# Substitutions in an antibody Fv against an actinomycete carrier domain protein

The target is a carrier domain-containing protein from Actinomycetes, and the sequence used here may be just one domain of it.

Target sequence: MPATVTAEAVLDLIRAELVDSGVEEDTIEPGAKFDDLDIDSLDAAELMATIKRTYGVTIPRAELADVTVGRLASDVAEKAGL

The binder is an antibody Fv, whose heavy- and light-chain residues carry the prefixes H: and L:. Target residues have no prefix. Numbering runs sequentially along each chain and follows no antibody scheme.

Starting design: VH: DVQLQESGPSLVKPSQTLSLTCSVTGDSIKVKIVSWIRKFPGNRLEYMGYVTSSGSTSYNPSLKSRISITRDTSKNQYYLDLNSVTTEDTATYYCANFYKGYWGQGTLVTVSA VL: DIVLTQSPATLSVTPGNSVSLSCRASQSVFRSLHWYQQKSHESPRLLIKAASTLMSGIPSRFSGSGSGTDFTLSINSVETEDFGMYFCQQRFTEHYTFGGGTKLEIK

The predicted pose of the binder on its target:
Amino acid sequence: MPATVTAEAVLDLIRAELVDSGVEEDTIEPGAKFDDLDIDSLDAAELMATIKRTYGVTIPRAELADVTVGRLASDVAEKAGL
Amino acid sequence: DVQLQESGPSLVKPSQTLSLTCSVTGDSIKVKIVSWIRKFPGNRLEYMGYVTSSGSTSYNPSLKSRISITRDTSKNQYYLDLNSVTTEDTATYYCANFYKGYWGQGTLVTVSA
Amino acid sequence: DIVLTQSPATLSVTPGNSVSLSCRASQSVFRSLHWYQQKSHESPRLLIKAASTLMSGIPSRFSGSGSGTDFTLSINSVETEDFGMYFCQQRFTEHYTFGGGTKLEIK
Repeated sequence: MPATVTAEAVLDLIRAELVDSGVEEDTIEPGAKFDDLDIDSLDAAELMATIKRTYGVTIPRAELADVTVGRLASDVAEKAGL
Repeated sequence: DVQLQESGPSLVKPSQTLSLTCSVTGDSIKVKIVSWIRKFPGNRLEYMGYVTSSGSTSYNPSLKSRISITRDTSKNQYYLDLNSVTTEDTATYYCANFYKGYWGQGTLVTVSA
Repeated sequence: DIVLTQSPATLSVTPGNSVSLSCRASQSVFRSLHWYQQKSHESPRLLIKAASTLMSGIPSRFSGSGSGTDFTLSINSVETEDFGMYFCQQRFTEHYTFGGGTKLEIK
């Protein structure tokens, strides 16, 4: 009985975590590059830890280069389905 | 309140560089990303790219060899340069912040010999 | 690129009647689909963000629905100021794209 992880659910989690870190909700666009968001390395690490705890997915720092928020969410959802 | 305003030449010759300025006034600290969009004759809209206040950019791949988007945060101005223009670049050009829904009034640029 | 296909291209309506405008994406954009109105000689005006969130100052007769690939903008009881062009936009991928538009005109 697989639990289906959707990119939509992952997007909602990422937005919520970034808002908790003080990012303006209005600036969090799925098409925006993750590195363009105004967050520091501690907040990014906490987001990755939350993703690992919630979905069991580890995203290396190197894979965050040049990735959009939407693609990150899709990658997490895909990896969680494996 | 935030206002965006495009300025620059209305006529550019083929093979030259089209250069436009987007001036942000009012509560400009709320504008962290400025995008450039153009509307061709016939009502087709094309996203061109963005620049963030920190200077990071993203460009439409079809324009990537010709486009540069920059900013000067001390002036609250954002700039579009489009190199090697042709008559197919004739359009109304807009700057915008998509998330907040702020758009400039647009400026028509005609590329003609 | 994600292609957004709007239909119909032109929609003629008598004021007071209701209409629905379609936008279909070539691949999922989830809820990252936005609707704009553009009247002659004006800039685009954001009506609906994120598929269904009505922007402040937009009349409640406008609504949006859908997710993934199939989206609808609905106008209940069209008023004369509603005539003009309507565009959808996706911002799910880095290369943002717009639909070709629907012209809403008086019947």

The site includes a helical face bearing A7, E8, D12 and R15, an acid-rich stretch of loops and helix from E24 to D38, and a patch around G70. All structures and binding effects here are computational predictions, with no experimental measurements behind them. Each design makes one substitution in the parent sequence, meaning the best design so far, and is compared with it.

## H:Y99R

H:Y99, in CDR-H3, hydrogen-bonds to R15 and rests against E25 and D26. Does H:Y99R make the modelled association with the target less stable?

Result: Yes, association is predicted to become far less stable, and the substitution is dropped. No reliable bound structure emerges. Arginine might seem suited to the acidic neighbours, but it probably loses the ring's packing and brings a positive charge near R15.

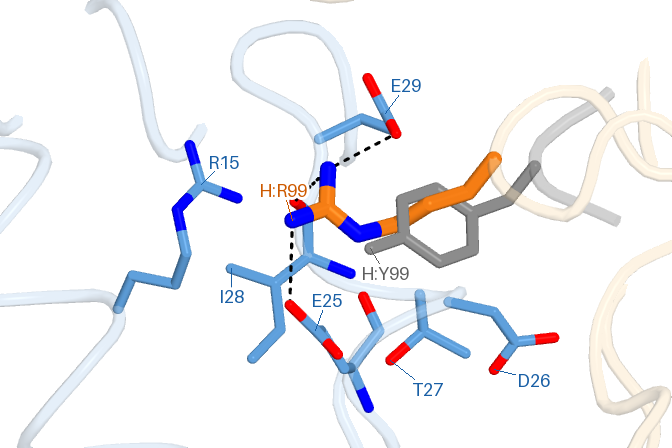
H:Y99R near R15, E25 and D26, with the old side chain in gray, the new one in orange and target residues in blue. These views use one predicted model apiece and draw its polar contacts as dashes; the text goes by what most predictions agree on, which may be fewer bonds.

## L:S32I

L:S32, in CDR-L1, only grazes P30. If we introduce L:S32I, should we expect the binder to improve?

Result: No, expect a large decline, so serine stays. The variant cannot be placed on the target with confidence. A bulky, nonpolar side chain may be a poor substitute for a small polar one so close to P30.

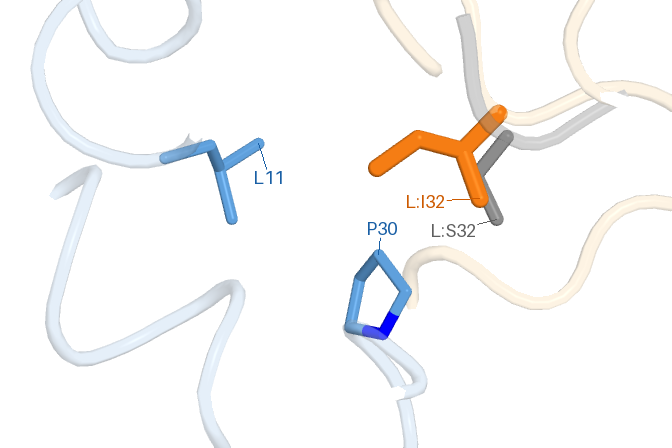
L:S32I laid onto the parent's pose, with L11 and P30.

## L:F30K

L:F30, in CDR-L1, lies against A7 and E8 on the helical face. Does L:F30K leave the target bound more firmly in the model than the parent sequence does?

Result: No, it is predicted to be held much less firmly, and lysine is rejected. The binding geometry is uncertain. Despite the nearby E8, this position seems to need nonpolar packing more than a complementary charge.

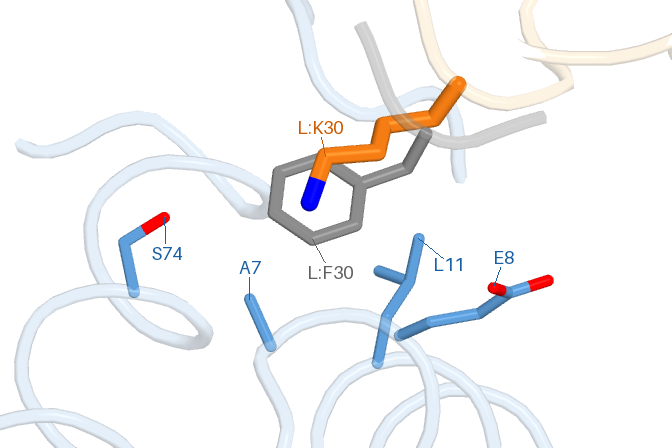
L:F30K with A7, E8, L11 and S74.

## L:T93S

L:T93, in CDR-L3, makes marginal contact with G31. What effect does L:T93S have on predicted affinity?

Result: There is no discernible effect on predicted affinity, and the parent sequence stands. Serine brushes G31 just as threonine does, which suggests that the extra methyl group contributes little.

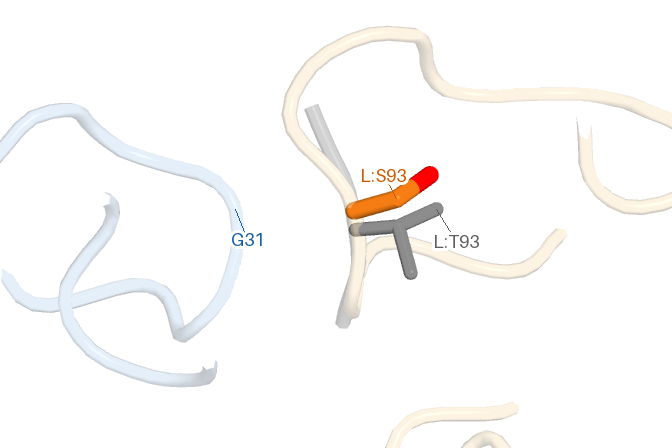
L:T93S beside G31.

## H:S58A

H:S58, in CDR-H2, is only just in reach of K33. Is H:S58A predicted to strengthen or weaken binding?

Result: It is predicted to weaken binding greatly and is set aside. Alanine removes only a hydroxyl, yet no dependable pose remains. Serine's faint contact does not explain so large an effect.

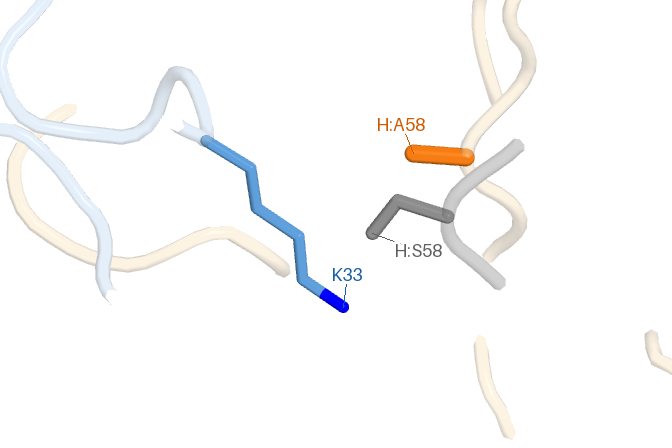
H:S58A beside K33.

## L:F92L

L:F92, in CDR-L3, presses against P30 and G70. Does L:F92L make the computed association less stable?

Result: Yes, the computed association is much less stable, so phenylalanine remains. The new contacts cannot be assigned reliably. Proline and glycine offer a surface that a broad, flat ring probably covers better than a branched leucine.

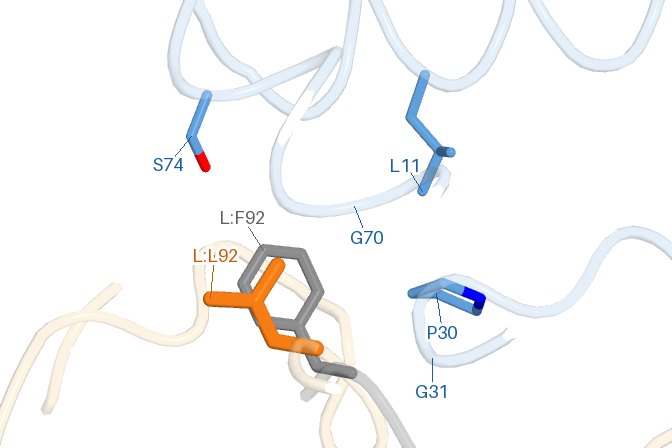
L:F92L with L11, P30, G31, G70 and S74.

## L:R91G

L:R91, in CDR-L3, forms a salt bridge with E29, and its backbone hydrogen-bonds to that of G31. Should we expect L:R91G to improve the binder?

Result: No, expect a steep decline, and arginine is retained. The design has no convincing bound arrangement. Glycine cannot form the salt bridge, and its flexibility may also loosen the backbone that pairs with G31.

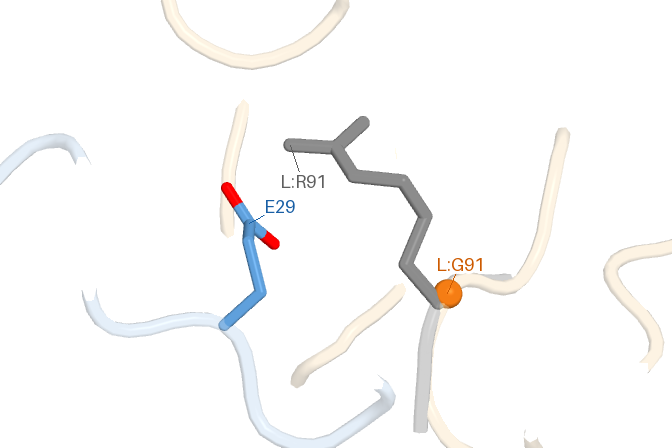
L:R91G superimposed on the parent's pose, with E29.

## L:S32A

The parent sequence still has L:S32 lightly touching P30. With L:S32A, is the target expected to be bound more firmly?

Result: No, far less firmly according to the prediction, and serine again stays. The pose is unresolved. Since both alanine and isoleucine fare badly, bulk alone is an unlikely explanation. The hydroxyl may matter, though no hydrogen bond to the target accounts for it.

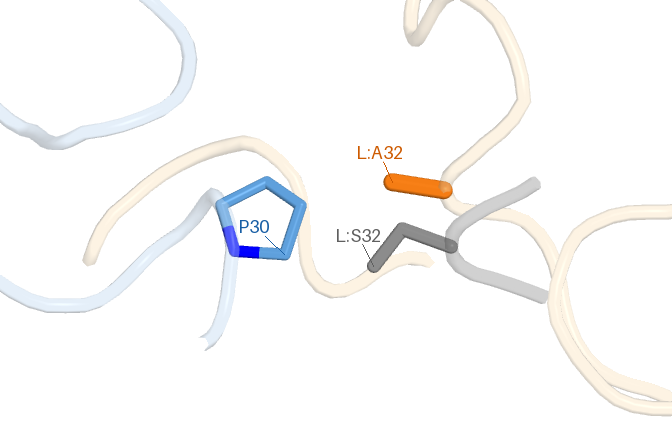
L:S32A beside P30.

## L:Y96P

L:Y96, in CDR-L3, sits against G31. How does L:Y96P affect modelled affinity?

Result: Modelled affinity decreases, and the substitution is discarded. There is no trustworthy structure to inspect. Proline likely gives up the ring's contact with G31, and its constrained backbone may distort the loop.

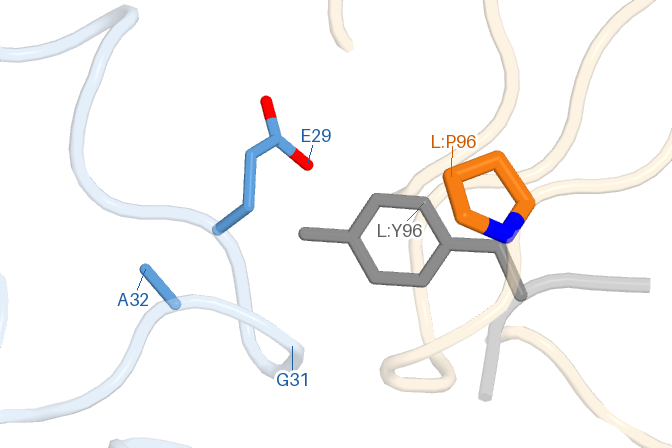
L:Y96P with E29, G31 and A32.

## L:F30L

The ring of L:F30 contacts A7 and E8. Is L:F30L predicted to strengthen or weaken binding?

Result: It is predicted to strengthen binding greatly, and this design becomes the parent sequence. Leucine nestles against A7. Taken with L:F30K, this suggests that the helix favors a nonpolar partner and accommodates leucine more easily than a rigid ring. The contacts alone do not explain the size of the gain.

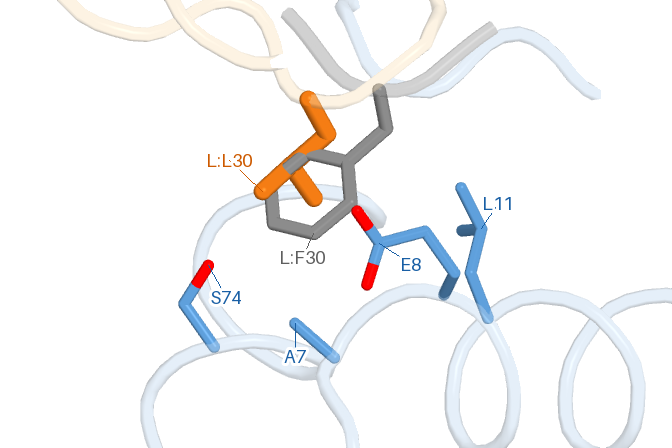
L:F30L with A7, E8, L11 and S74.

## H:K30T

In the parent sequence, now carrying L:F30L, H:K30 of CDR-H1 skims D26. Does H:K30T make the predicted association less stable?

Result: Yes, predicted stability falls, so lysine is kept. Threonine makes no consistent contact with the target. Lysine may help through longer-range attraction to this acidic stretch, even without a salt bridge.

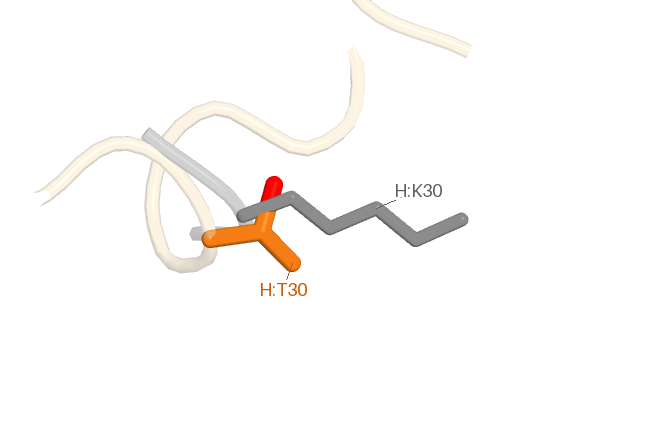
H:K30T with the parent binder laid onto the new pose and no target residue close enough to be drawn.

## H:N97D

H:N97, in CDR-H3, hydrogen-bonds to D26. If we introduce H:N97D, should we expect an improvement?

Result: No, expect a decline, and the parent sequence is unchanged. Aspartate puts a negative charge close to D26, and elsewhere L:R31 loses its salt bridge with D12. Exchanging a hydrogen-bond donor for a repelling carboxylate is the likely cause.

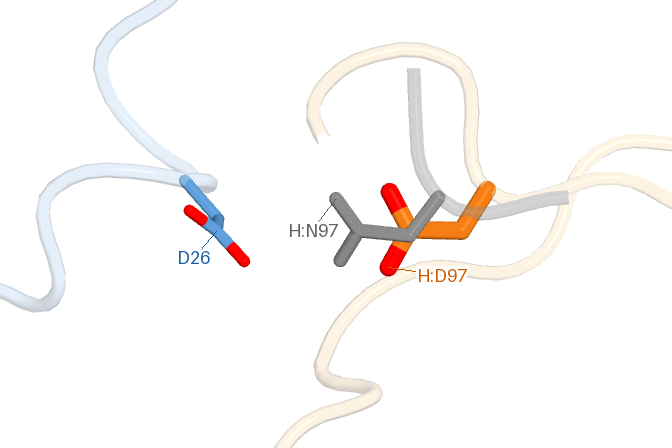
H:N97D beside D26.

## H:I33T

H:I33, in CDR-H1, fits against D26 and T27. Does H:I33T leave the target more firmly bound in the model?

Result: No, the modelled hold is less firm, so isoleucine stays. Threonine scarcely reaches either residue, although H:S56 gains a hydrogen bond to the D36 backbone. That bond apparently does not make up for the packing of the larger side chain.

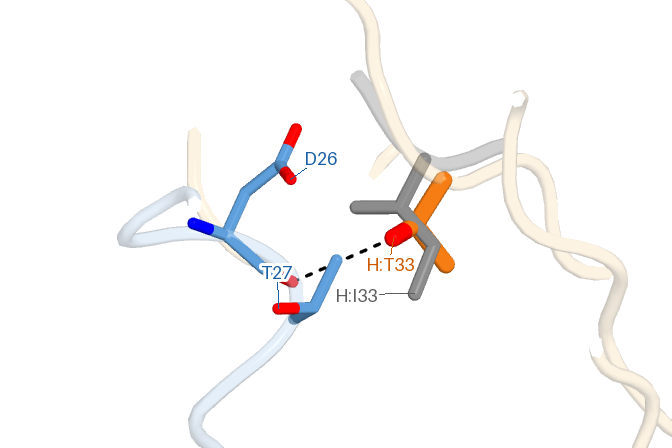
H:I33T with D26 and T27.

## H:S56K

In the current parent sequence, H:S56 of CDR-H2 has only slight contact with D36. What does H:S56K do to computed affinity?

Result: Computed affinity increases, and H:S56K joins L:F30L in the parent sequence. Lysine lies along D36 and forms a salt bridge with D38, while L:S32 settles against P30. Its length and positive charge probably let it engage an acidic patch that serine hardly reaches.

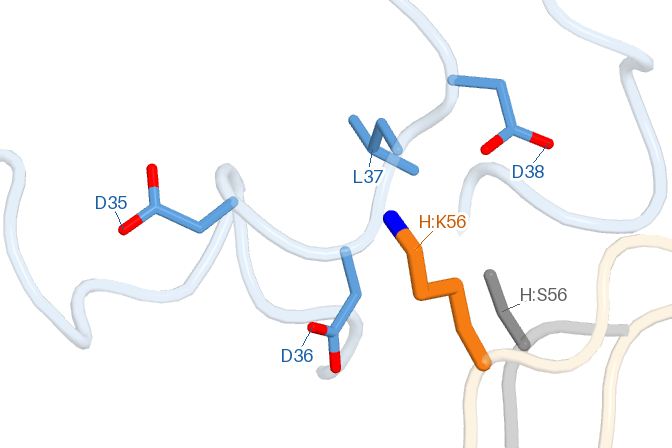
H:S56K with D35, D36, L37 and D38.

## H:Y99P

H:Y99 now rests against R15, E25 and D26 and still hydrogen-bonds to R15. Is H:Y99P predicted to strengthen or weaken binding?

Result: It is predicted to weaken binding and is not carried forward. Proline contacts D26 and E29 but not R15. Elsewhere, H:Y50 gains packing with D36, H:T57 a backbone hydrogen bond to K33, and H:K100 a salt bridge with D26. However, H:K32 loses its packing with E24 and D26 and its backbone hydrogen bond to D26. As with H:Y99R, tyrosine's ring and its bond to R15 seem hard to replace.

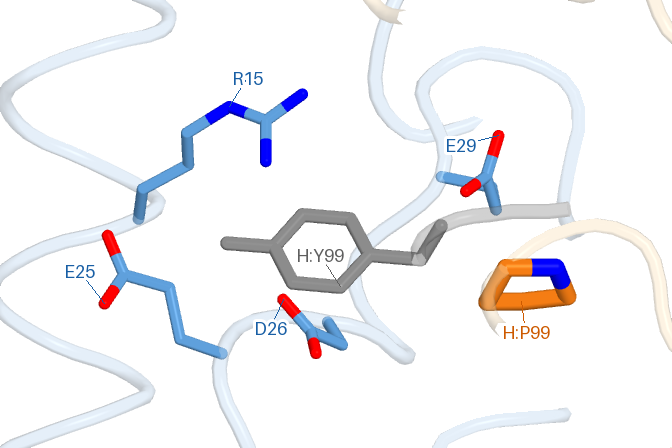
H:Y99P with R15, E25, D26 and E29.

## H:T52N

H:T52, in CDR-H2, makes glancing contact with T27. Does H:T52N make the modelled association less stable?

Result: Yes, it is predicted to be less stable, and threonine is retained. Asparagine hydrogen-bonds to the D36 backbone, but D26 loses its backbone hydrogen bond with H:K32 and its packing with H:I33. The bond from H:S54 to D38 also disappears. The new contact may pull the heavy-chain loops away from more useful ones.

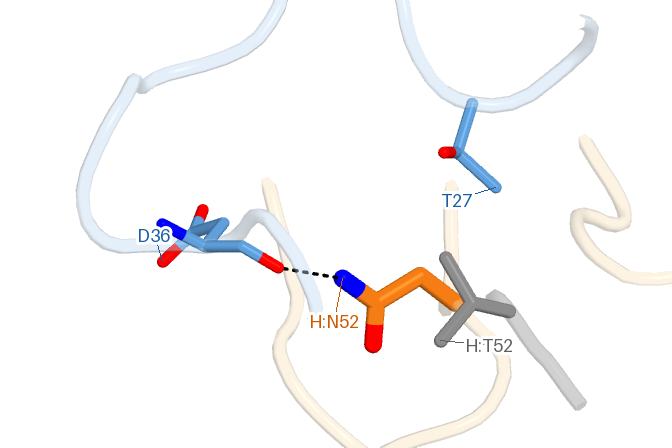
H:T52N with T27 and D36.

## L:F30L and H:S56K together

The best design overall carries L:F30L and H:S56K. It is predicted to bind far better than the starting design, with moderate confidence in the modelled interface.

Final design: VH: DVQLQESGPSLVKPSQTLSLTCSVTGDSIKVKIVSWIRKFPGNRLEYMGYVTSSGKTSYNPSLKSRISITRDTSKNQYYLDLNSVTTEDTATYYCANFYKGYWGQGTLVTVSA VL: DIVLTQSPATLSVTPGNSVSLSCRASQSVLRSLHWYQQKSHESPRLLIKAASTLMSGIPSRFSGSGSGTDFTLSINSVETEDFGMYFCQQRFTEHYTFGGGTKLEIK

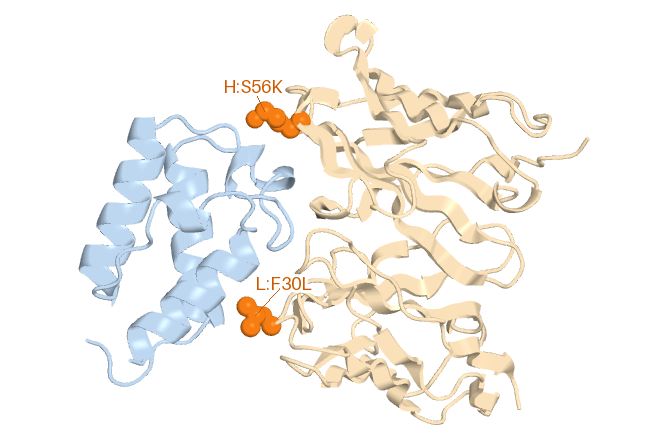
The whole final complex, with the target in pale blue, the binder in pale orange and the side chains from L:F30L and H:S56K as orange spheres.

## What does this target want from a binder?

The predictions favor positive charges and hydrogen-bond donors placed within reach of the target's acids. H:K56 pairs with D38, H:K100 with E25, L:R31 with D12 and L:R91 with E29, while H:N97 and H:S54 hydrogen-bond to D26 and D38 respectively. The basic K33 takes an acidic partner, L:E94. Of these positions, only H:56, H:97 and L:91 are tested by substitution.

They also favor well-fitted packing: leucine at L:30 against A7 and E8, isoleucine at H:33 against D26 and T27, aromatic rings at L:92 and L:96 over P30, G70 and G31, and tyrosine at H:99 beside R15. Serine is preferred at L:32 and H:58, threonine at H:52 and lysine at H:30 over the alternatives tried, whereas L:93 accepts serine or threonine.

The predictions argue against a negative charge beside D26, proline or glycine in place of the CDR3 contact residues tested, and a new hydrogen bond that costs established contacts. Even on this acidic surface, added positive charge is favored at the lightly engaged H:56 but disfavored at L:30 and H:99, where it displaces a packing side chain.